Scientist: The target is a type II toxin-antitoxin system PemK/MazF family toxin from Mobiluncus mulieris.

Its sequence is: MTPTKGREQNGRRPVLVISAAQYHDIIDALAIVVPISTTDRGWPNHIRLTDLARSSWAMTEQPRTIAQQRLKARIGTATPEELAQVLSWVIDFISL

The starting minibinder is: SLEEEADDSYNPDEYRLLLIELFYELAEGEPEIQKQIAEVKKEIKRTGDVKKAFKKAVAIARKNNLLKRFKPIPIATIPKAKNQ

In silico complex, binder last:
Amino acid sequence: MTPTKGREQNGRRPVLVISAAQYHDIIDALAIVVPISTTDRGWPNHIRLTDLARSSWAMTEQPRTIAQQRLKARIGTATPEELAQVLSWVIDFISL
Amino acid sequence: SLEEEADDSYNPDEYRLLLIELFYELAEGEPEIQKQIAEVKKEIKRTGDVKKAFKKAVAIARKNNLLKRFKPIPIATIPKAKNQ
């Protein structure tokens, strides 16, 4: 368990949570998230997410681990199809 | 300076371990599949080879369609790590 994490909220960034849906019972449990950008770089592994106010892409090459308690506002939901694409790319990257 | 530990590091084995746990939980209600994944976890403790074990876990997850069991997953915000 990492004792250190961000303590100051300079701002907030959107992430897609890919691991924590079934594991919210452990207060210091880790989650895997994928950061979301509003810049379309045209990469095949940047997956469009449609349930956000701004055009958004999940950057599947950049998974991060975080403490679950750092997850704050829920601002949307990935569709099953969007999630399947994200998970497939993340797993392929992590398998390398 | 402030805290800088959280989102700064990349360790693929940490991601692999977390994904193995996710596959285990996605197989809830199917003890045979969970047992196969648990054996992969034991292999890690014995051999230390997380990458090889992860590839086995992925094969189990794909064979049993575990990736299709994800519920709609939240898009959330997180605070940025403070590193001024």
């Amino acid at each position: 368990m990492t004792p250190t994490k961000g303590r100051e909220q300079n701002g907030r960034r959107p992430v897609l949570v890919i691991s924590a849906a079934q594991y919210h019972d452990i207060i210091d449990a880790l989650a895997i998230v994928v950061p979301i950008s509003t810049t379309d770089r045209g990469w095949p592994n940047h997956i469009r997410l449609t349930d956000l106010a701004r055009s958004s892409w999940a950057m599947t090459e950049q998974p991060r681990t975080i403490a679950q308690q750092r997850l704050k506002a829920r601002i949307g939901t990935a569709t099953p199809e969007e999630l399947a694409q994200v998970l497939s790319w993340v797993i392929d990257f992590i398998s390398l | 300076s402030l805290e800088e530990e959280a989102d700064d590091s990349y360790n693929p084995d940490e991601y692999r371990l977390l994904l193995i746990e996710l596959f285990y939980e996605l197989a809830e209600g199917e003890p045979e599949i969970q047992k196969q994944i648990a054996e992969v976890k034991k292999e890690i403790k014995r051999t230390g080879d997380v990458k090889k074990a992860f590839k086995k876990a992925v094969a189990i997850a794909r064979k049993n369609n575990l990736l299709k069991r994800f519920k709609p997953i939240p898009i959330a915000t997180i605070p940025k790590a403070k590193n001024q």

All structures and outcomes here are computed predictions, not measurements.

The first mutant is R62T. In the binder's third helix, R62 forms a salt bridge with target D92. True or false: compared with the starting design, R62T changes predicted binding very little.

Colleague: True. The short, neutral threonine makes no lasting contact with the target, so the salt bridge appears dispensable. We stay with the starting design.

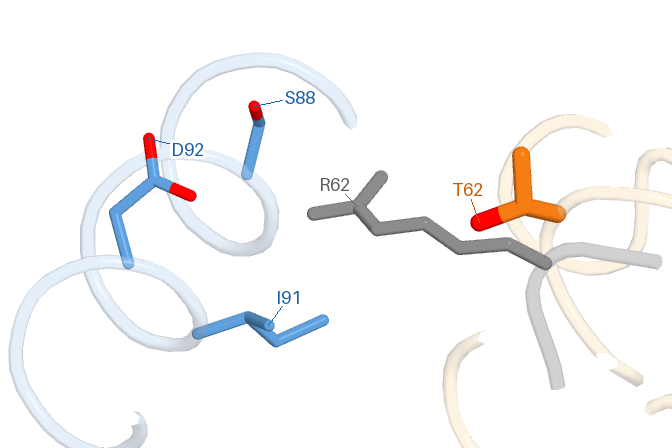
R62T, with the old side chain in gray, the new one in orange, and target S88, I91 and D92 in blue. Each close-up shows one of several predicted models, with close polar atoms joined by dashes; only those that persist from model to model count as bonds in the text.

Scientist: E5F+D7S changes the binder's opening loop, where E5 has no regular partner and D7 forms a salt bridge with target R70. Is this mutant predicted to bind more strongly?

Colleague: No, about as well, and it isn't carried forward. F5 only grazes target Q62 and R64, and S7 loses the bridge. Binder E14, L22 and E25 gain contacts with target T65, A20 and Q22, respectively. The replacements may each matter little, or they may cancel.

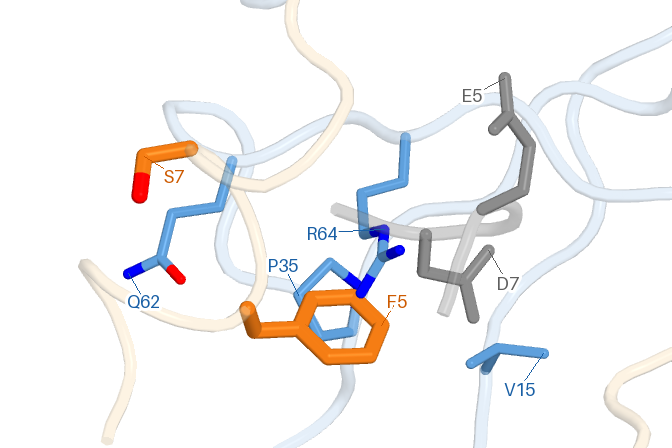
E5F+D7S near target V15, P35, Q62 and R64, with the old binder laid onto the new pose.

Scientist: D7E lengthens that same acidic partner of target R70. Going by the predictions, would you keep it or drop it?

Colleague: Either way; modelled binding doesn't shift, so D7 stays. Glutamate preserves the salt bridge, and the loop probably absorbs the extra length.

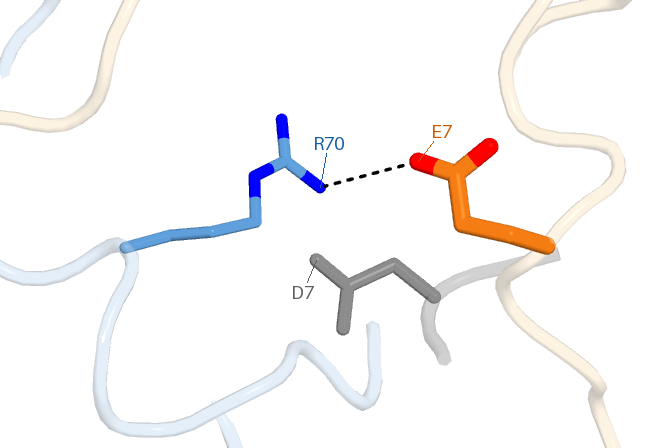
D7E beside target R70, with the old binder laid onto the new pose.

Scientist: In the binder's first helix, L22 rests against target Y23 and hydrogen-bonds to it through the backbone. True or false: L22I leaves predicted binding nearly unchanged.

Colleague: True, and L22 stays. Isoleucine loses the hydrogen bond but still lies against Y23, which suggests that a similar hydrophobic side chain serves equally well.

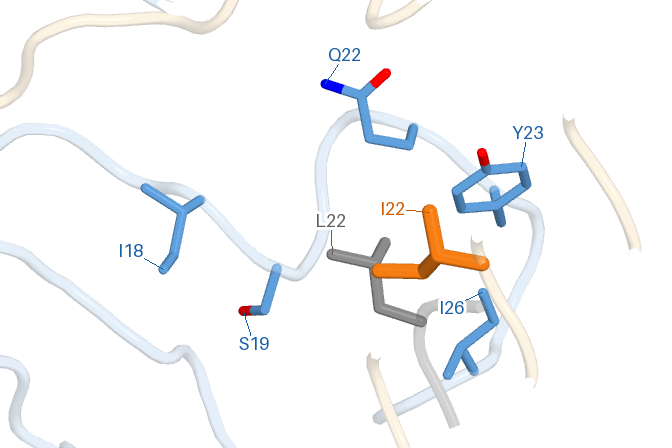
L22I with target I18, S19, Q22, Y23 and I26.

Scientist: Next is D8E+I73G. Binder D8, in the opening loop, has no persistent contact. I73, in the binder's strand, touches target V17, I18 and L83 and pairs backbones with target A78. Is this a stronger binder in the model?

Colleague: Yes, it's predicted to be stronger and becomes the best design so far. E8 has no partner either, while G73 retains only the backbone bond. Binder P74 gains contact with target V17, and binder F70 loses target L83. Glycine may let the strand settle more comfortably, but the contacts don't clearly explain the gain, and neither replacement can take the credit alone.

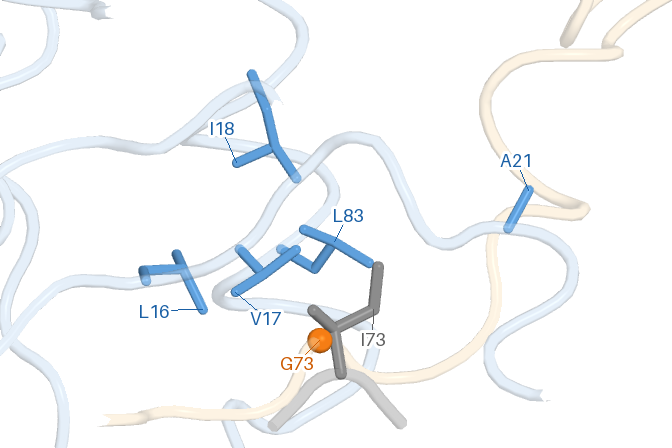
I73G with target L16, V17, I18, A21 and L83.

Scientist: On that background comes Y15I, in the first helix. Binder Y15 lies against target P63, R64, T65 and I94 and hydrogen-bonds to the backbone of P63 and R64. Keep or drop?

Colleague: Keep it; predicted binding improves greatly, making this the best design so far. I15 gives up the hydrogen bonds and sits among the nonpolar target residues I32, P63 and I94. Binder E8 now forms a salt bridge with target R13 and touches target I66, while binder S9 pairs backbones with target T65. The smaller side chain probably suits this hydrophobic patch and leaves room for the opening loop to dock.

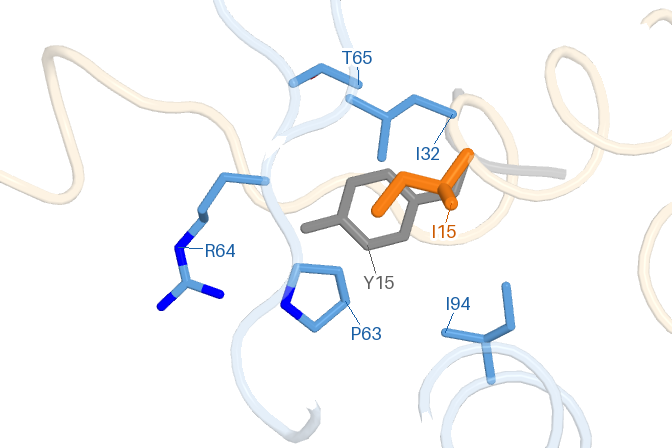
Y15I with target I32, P63, R64, T65 and I94.

Scientist: F54, in the binder's third helix, leans on target I91 and I94. True or false: against the best design so far, F54Q makes little difference to computed binding.

Colleague: True, so F54 remains. Glutamine trades that packing for a hydrogen bond to target S95, which may compensate. Elsewhere, binder E21 reaches target Y23, while the opening loop loses its E8 contact with target I66 and its S9 bonds to target T65.

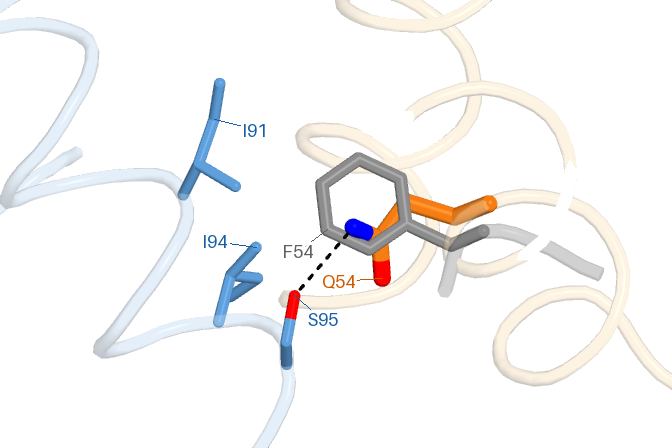
F54Q with target I91, I94 and S95.

Scientist: P74G alters the strand, where binder P74 pairs backbones with target V17 and touches target V17, A20 and R74. Is the mutant expected to bind more tightly?

Colleague: No, about equally, and P74 is retained. Glycine loses the ring's contacts but keeps the backbone hydrogen bond, which may be what matters at this position.

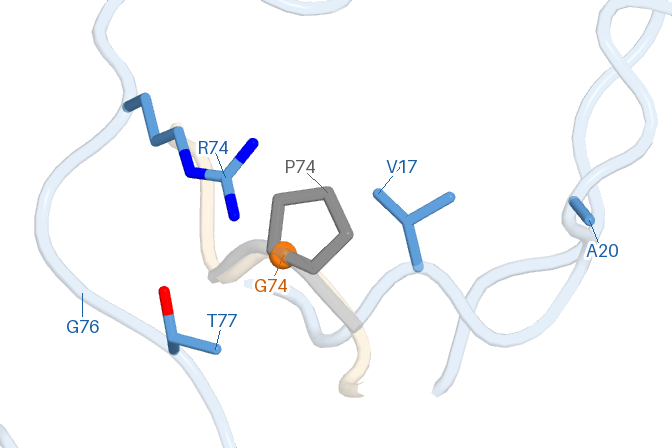
P74G with target V17, A20, R74, G76 and T77.

Scientist: What about E25F+P72I? Binder E25, in the first helix, touches target I26, and binder P72, just before the strand, touches target P80. Would you keep the pair?

Colleague: It could go either way; predicted binding holds level, and neither is adopted. F25 lies against target Y23 and I27, with a backbone hydrogen bond to Y23, whereas I72 merely brushes target V17 and L83. A gain at one site could be masking a loss at the other.

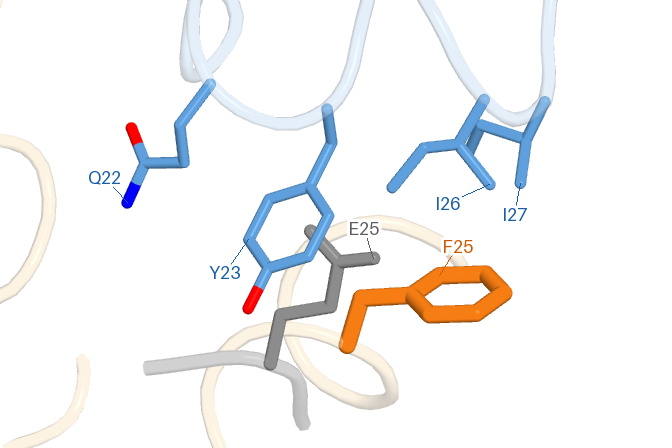
E25F with target Q22, Y23, I26 and I27.

Scientist: In the strand, binder I75 nestles among target I36, L49, L52, I75, G76 and T77, pairing backbones with target I75 and G76. True or false: I75M hardly alters modelled binding.

Colleague: True, and isoleucine stays. Methionine keeps the backbone bonds and most of the packing, and also reaches target L16 and D51. This largely hydrophobic pocket seems to accept either shape without rewarding the longer reach.

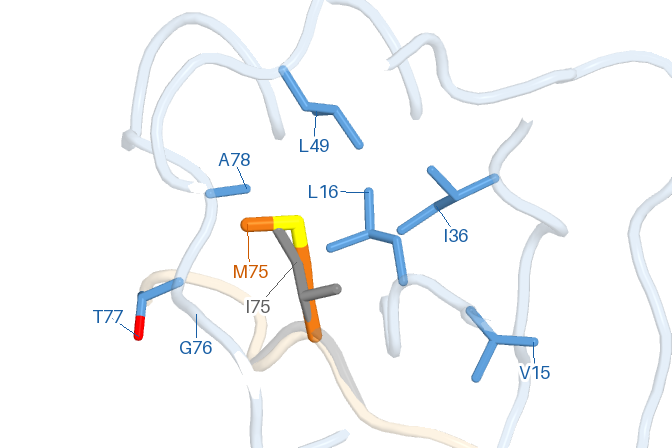
I75M with target V15, L16, I36, L49, G76, T77 and A78.

Scientist: T77D+P79E puts acids into the strand. Binder T77 touches target R12 and I75 and bonds to the backbone of target K72 and A73. Binder P79 touches target R70 and K72, with a backbone hydrogen bond to R70. Is predicted binding stronger?

Colleague: No, it's much the same, so the pair is set aside. E79 forms salt bridges with target R12 and K72, but D77 loses the bonds to A73, and binder S9 lets go of target T65. Those losses, or the cost of stripping water from the charges, may offset the new bridges.

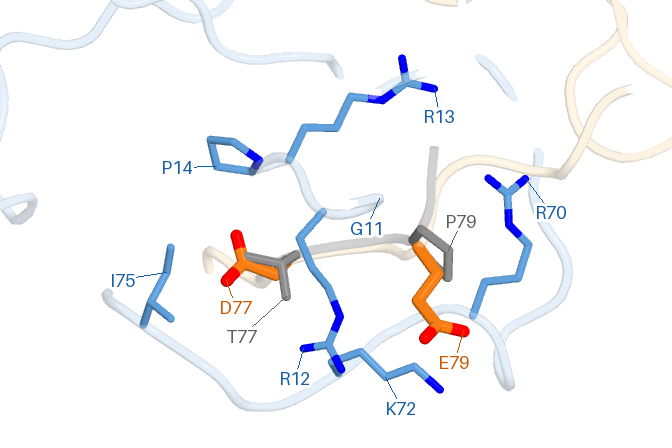
T77D+P79E with target residues including R12, R13, R70, K72 and I75.

Scientist: L22F enlarges a first-helix residue that currently touches target Q22. Keep it or drop it?

Colleague: Either would do; computed binding doesn't move, and L22 remains. The ring meets target S19 and Y23 instead. Together with L22I, this suggests a position that tolerates several hydrophobic shapes.

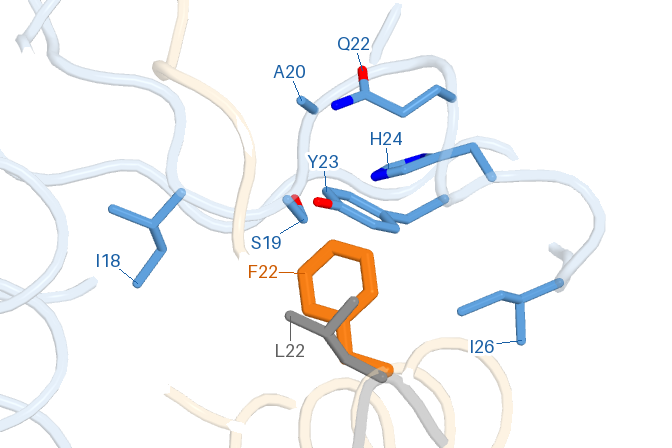
L22F with target residues including S19, Q22, Y23 and I26.

Scientist: Binder F70, in the loop before the strand, contacts L83 and L87 on a target helix. True or false: F70V changes predicted binding very little.

Colleague: False; predicted binding improves, and this is now the best design so far. Valine sits against target P80, L83 and A84, while binder L22 and L67 take over the contact with target L87. A compact side chain likely fits this helix surface better and lets its neighbors close in.

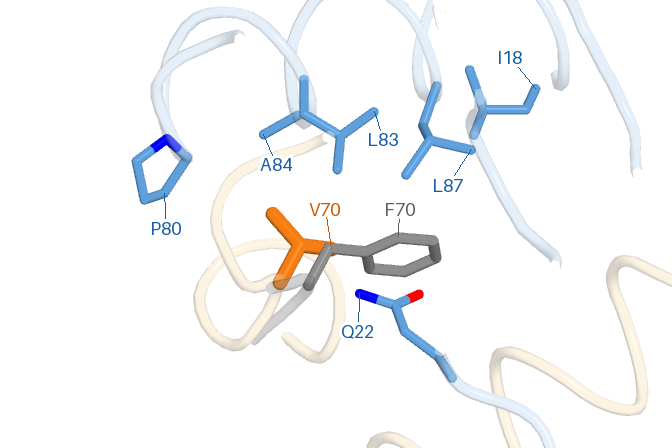
F70V with target I18, Q22, P80, L83, A84 and L87.

Scientist: K80D reverses a charge just past the strand. Binder K80 touches target G11 and R13 and pairs backbones with G11. Does the model make it a stronger binder?

Colleague: No, it's expected to bind about as well, so K80 stays. Aspartate keeps the G11 interactions but loses R13, forming no salt bridge despite the opposite charges. The backbone probably matters more than the charge here.

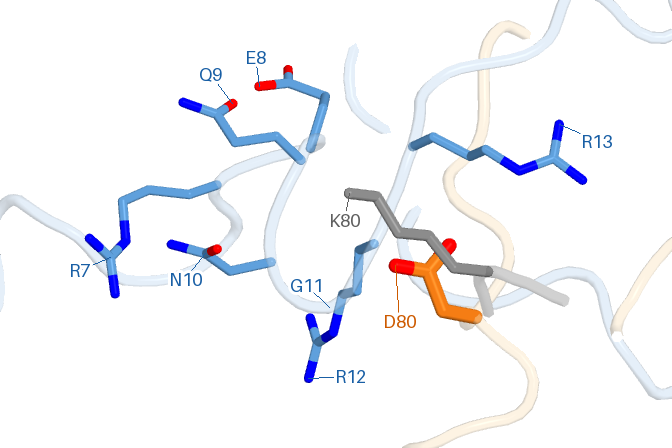
K80D beside the target stretch from R7 to R13.

Scientist: R62K returns to the third helix, where binder R62 now hydrogen-bonds to target S88 as well as bridging to target D92. Would you keep this one?

Colleague: It makes no real difference to predicted binding, and R62 stays. Lysine only skims D92. As with threonine, giving up arginine's polar contacts seems to cost little.

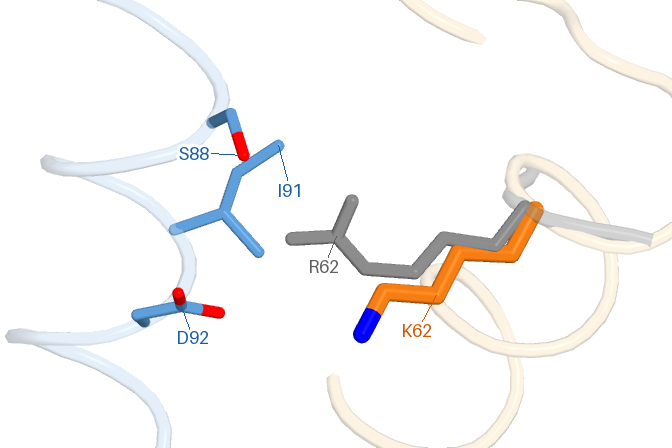
R62K with target S88, I91 and D92.

Scientist: Now P79E comes alone, replacing the strand proline that rests against target R70 and K72. True or false: modelled binding stays about level.

Colleague: True, and proline is retained. E79 keeps the backbone bond to R70 and the contact with K72, but the salt bridges seen alongside T77D are absent. They apparently depend on context, and neither mutant shows a net benefit.

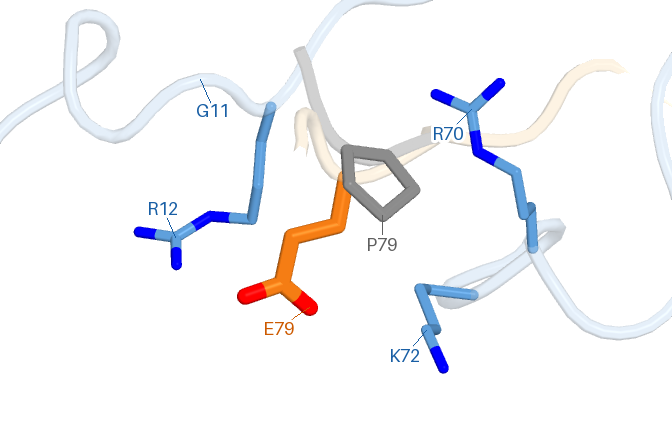
P79E with target G11, R12, R70 and K72.

Scientist: I15Y puts tyrosine back in the first helix, where binder I15 touches target I32, P63 and I94. Is the mutant predicted to be stronger?

Colleague: No, it's predicted to be weaker, so I15 stays. Tyrosine regains target R64, T65 and the hydrogen bond to the P63 backbone, but loses I32. Also gone are binder E8's bridge to target R13, binder S9's backbone bond to target T65 and binder E14's contact with target L30. This supports the idea that the ring crowds out the opening loop.

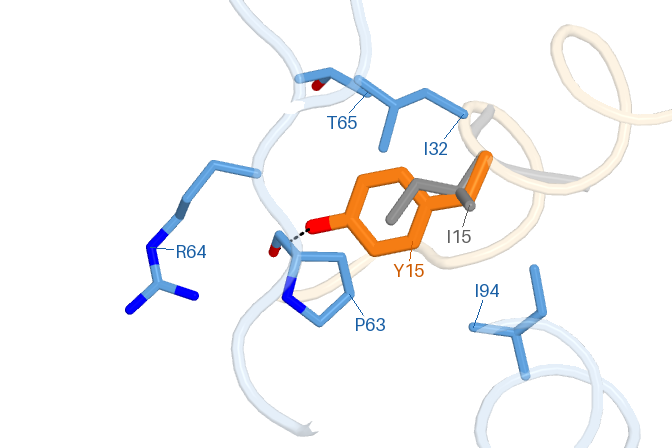
I15Y with target I32, P63, R64, T65 and I94.

Scientist: Which design is best overall?

Colleague: The one carrying D8E+Y15I+F70V+I73G, which is predicted to bind far better than the start, with a confidently modelled interface.

Its sequence is: SLEEEADESYNPDEIRLLLIELFYELAEGEPEIQKQIAEVKKEIKRTGDVKKAFKKAVAIARKNNLLKRVKPGPIATIPKAKNQ

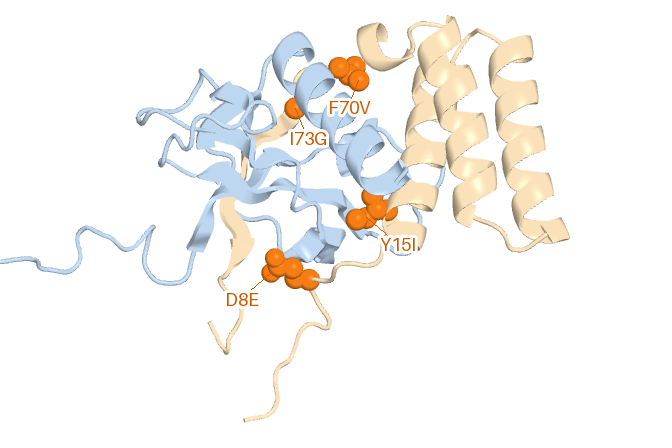
The final complex, with the target in pale blue, the binder in pale orange and the side chains that differ from the start as orange spheres.

Scientist: So what does this target want from a binder?

Colleague: The predictions favor a paired strand combined with hydrophobic packing from helices. Binder residues 73 to 80 bond to the target's backbone, with isoleucine or methionine at 75 filling the pocket by target I36 and L52. Binder L18 and L19 cover target I32, and binder F23, V58 and L67 cover target I91, though no replacement tests them.

The clearest preferences are for compact, branched hydrophobic side chains: isoleucine at binder position 15 and valine at 70. Avoid tyrosine at the former and phenylalanine at the latter, where bulk seems to hinder neighboring contacts. Glycine at 73 and glutamate at 8 are supported only as a pair. Binder positions 22, 54 and 74 tolerate the alternatives tried, and adjusting charges at 7, 62, 77, 79 or 80 brings no predicted gain, so the predictions favor a good nonpolar fit over extra salt bridges.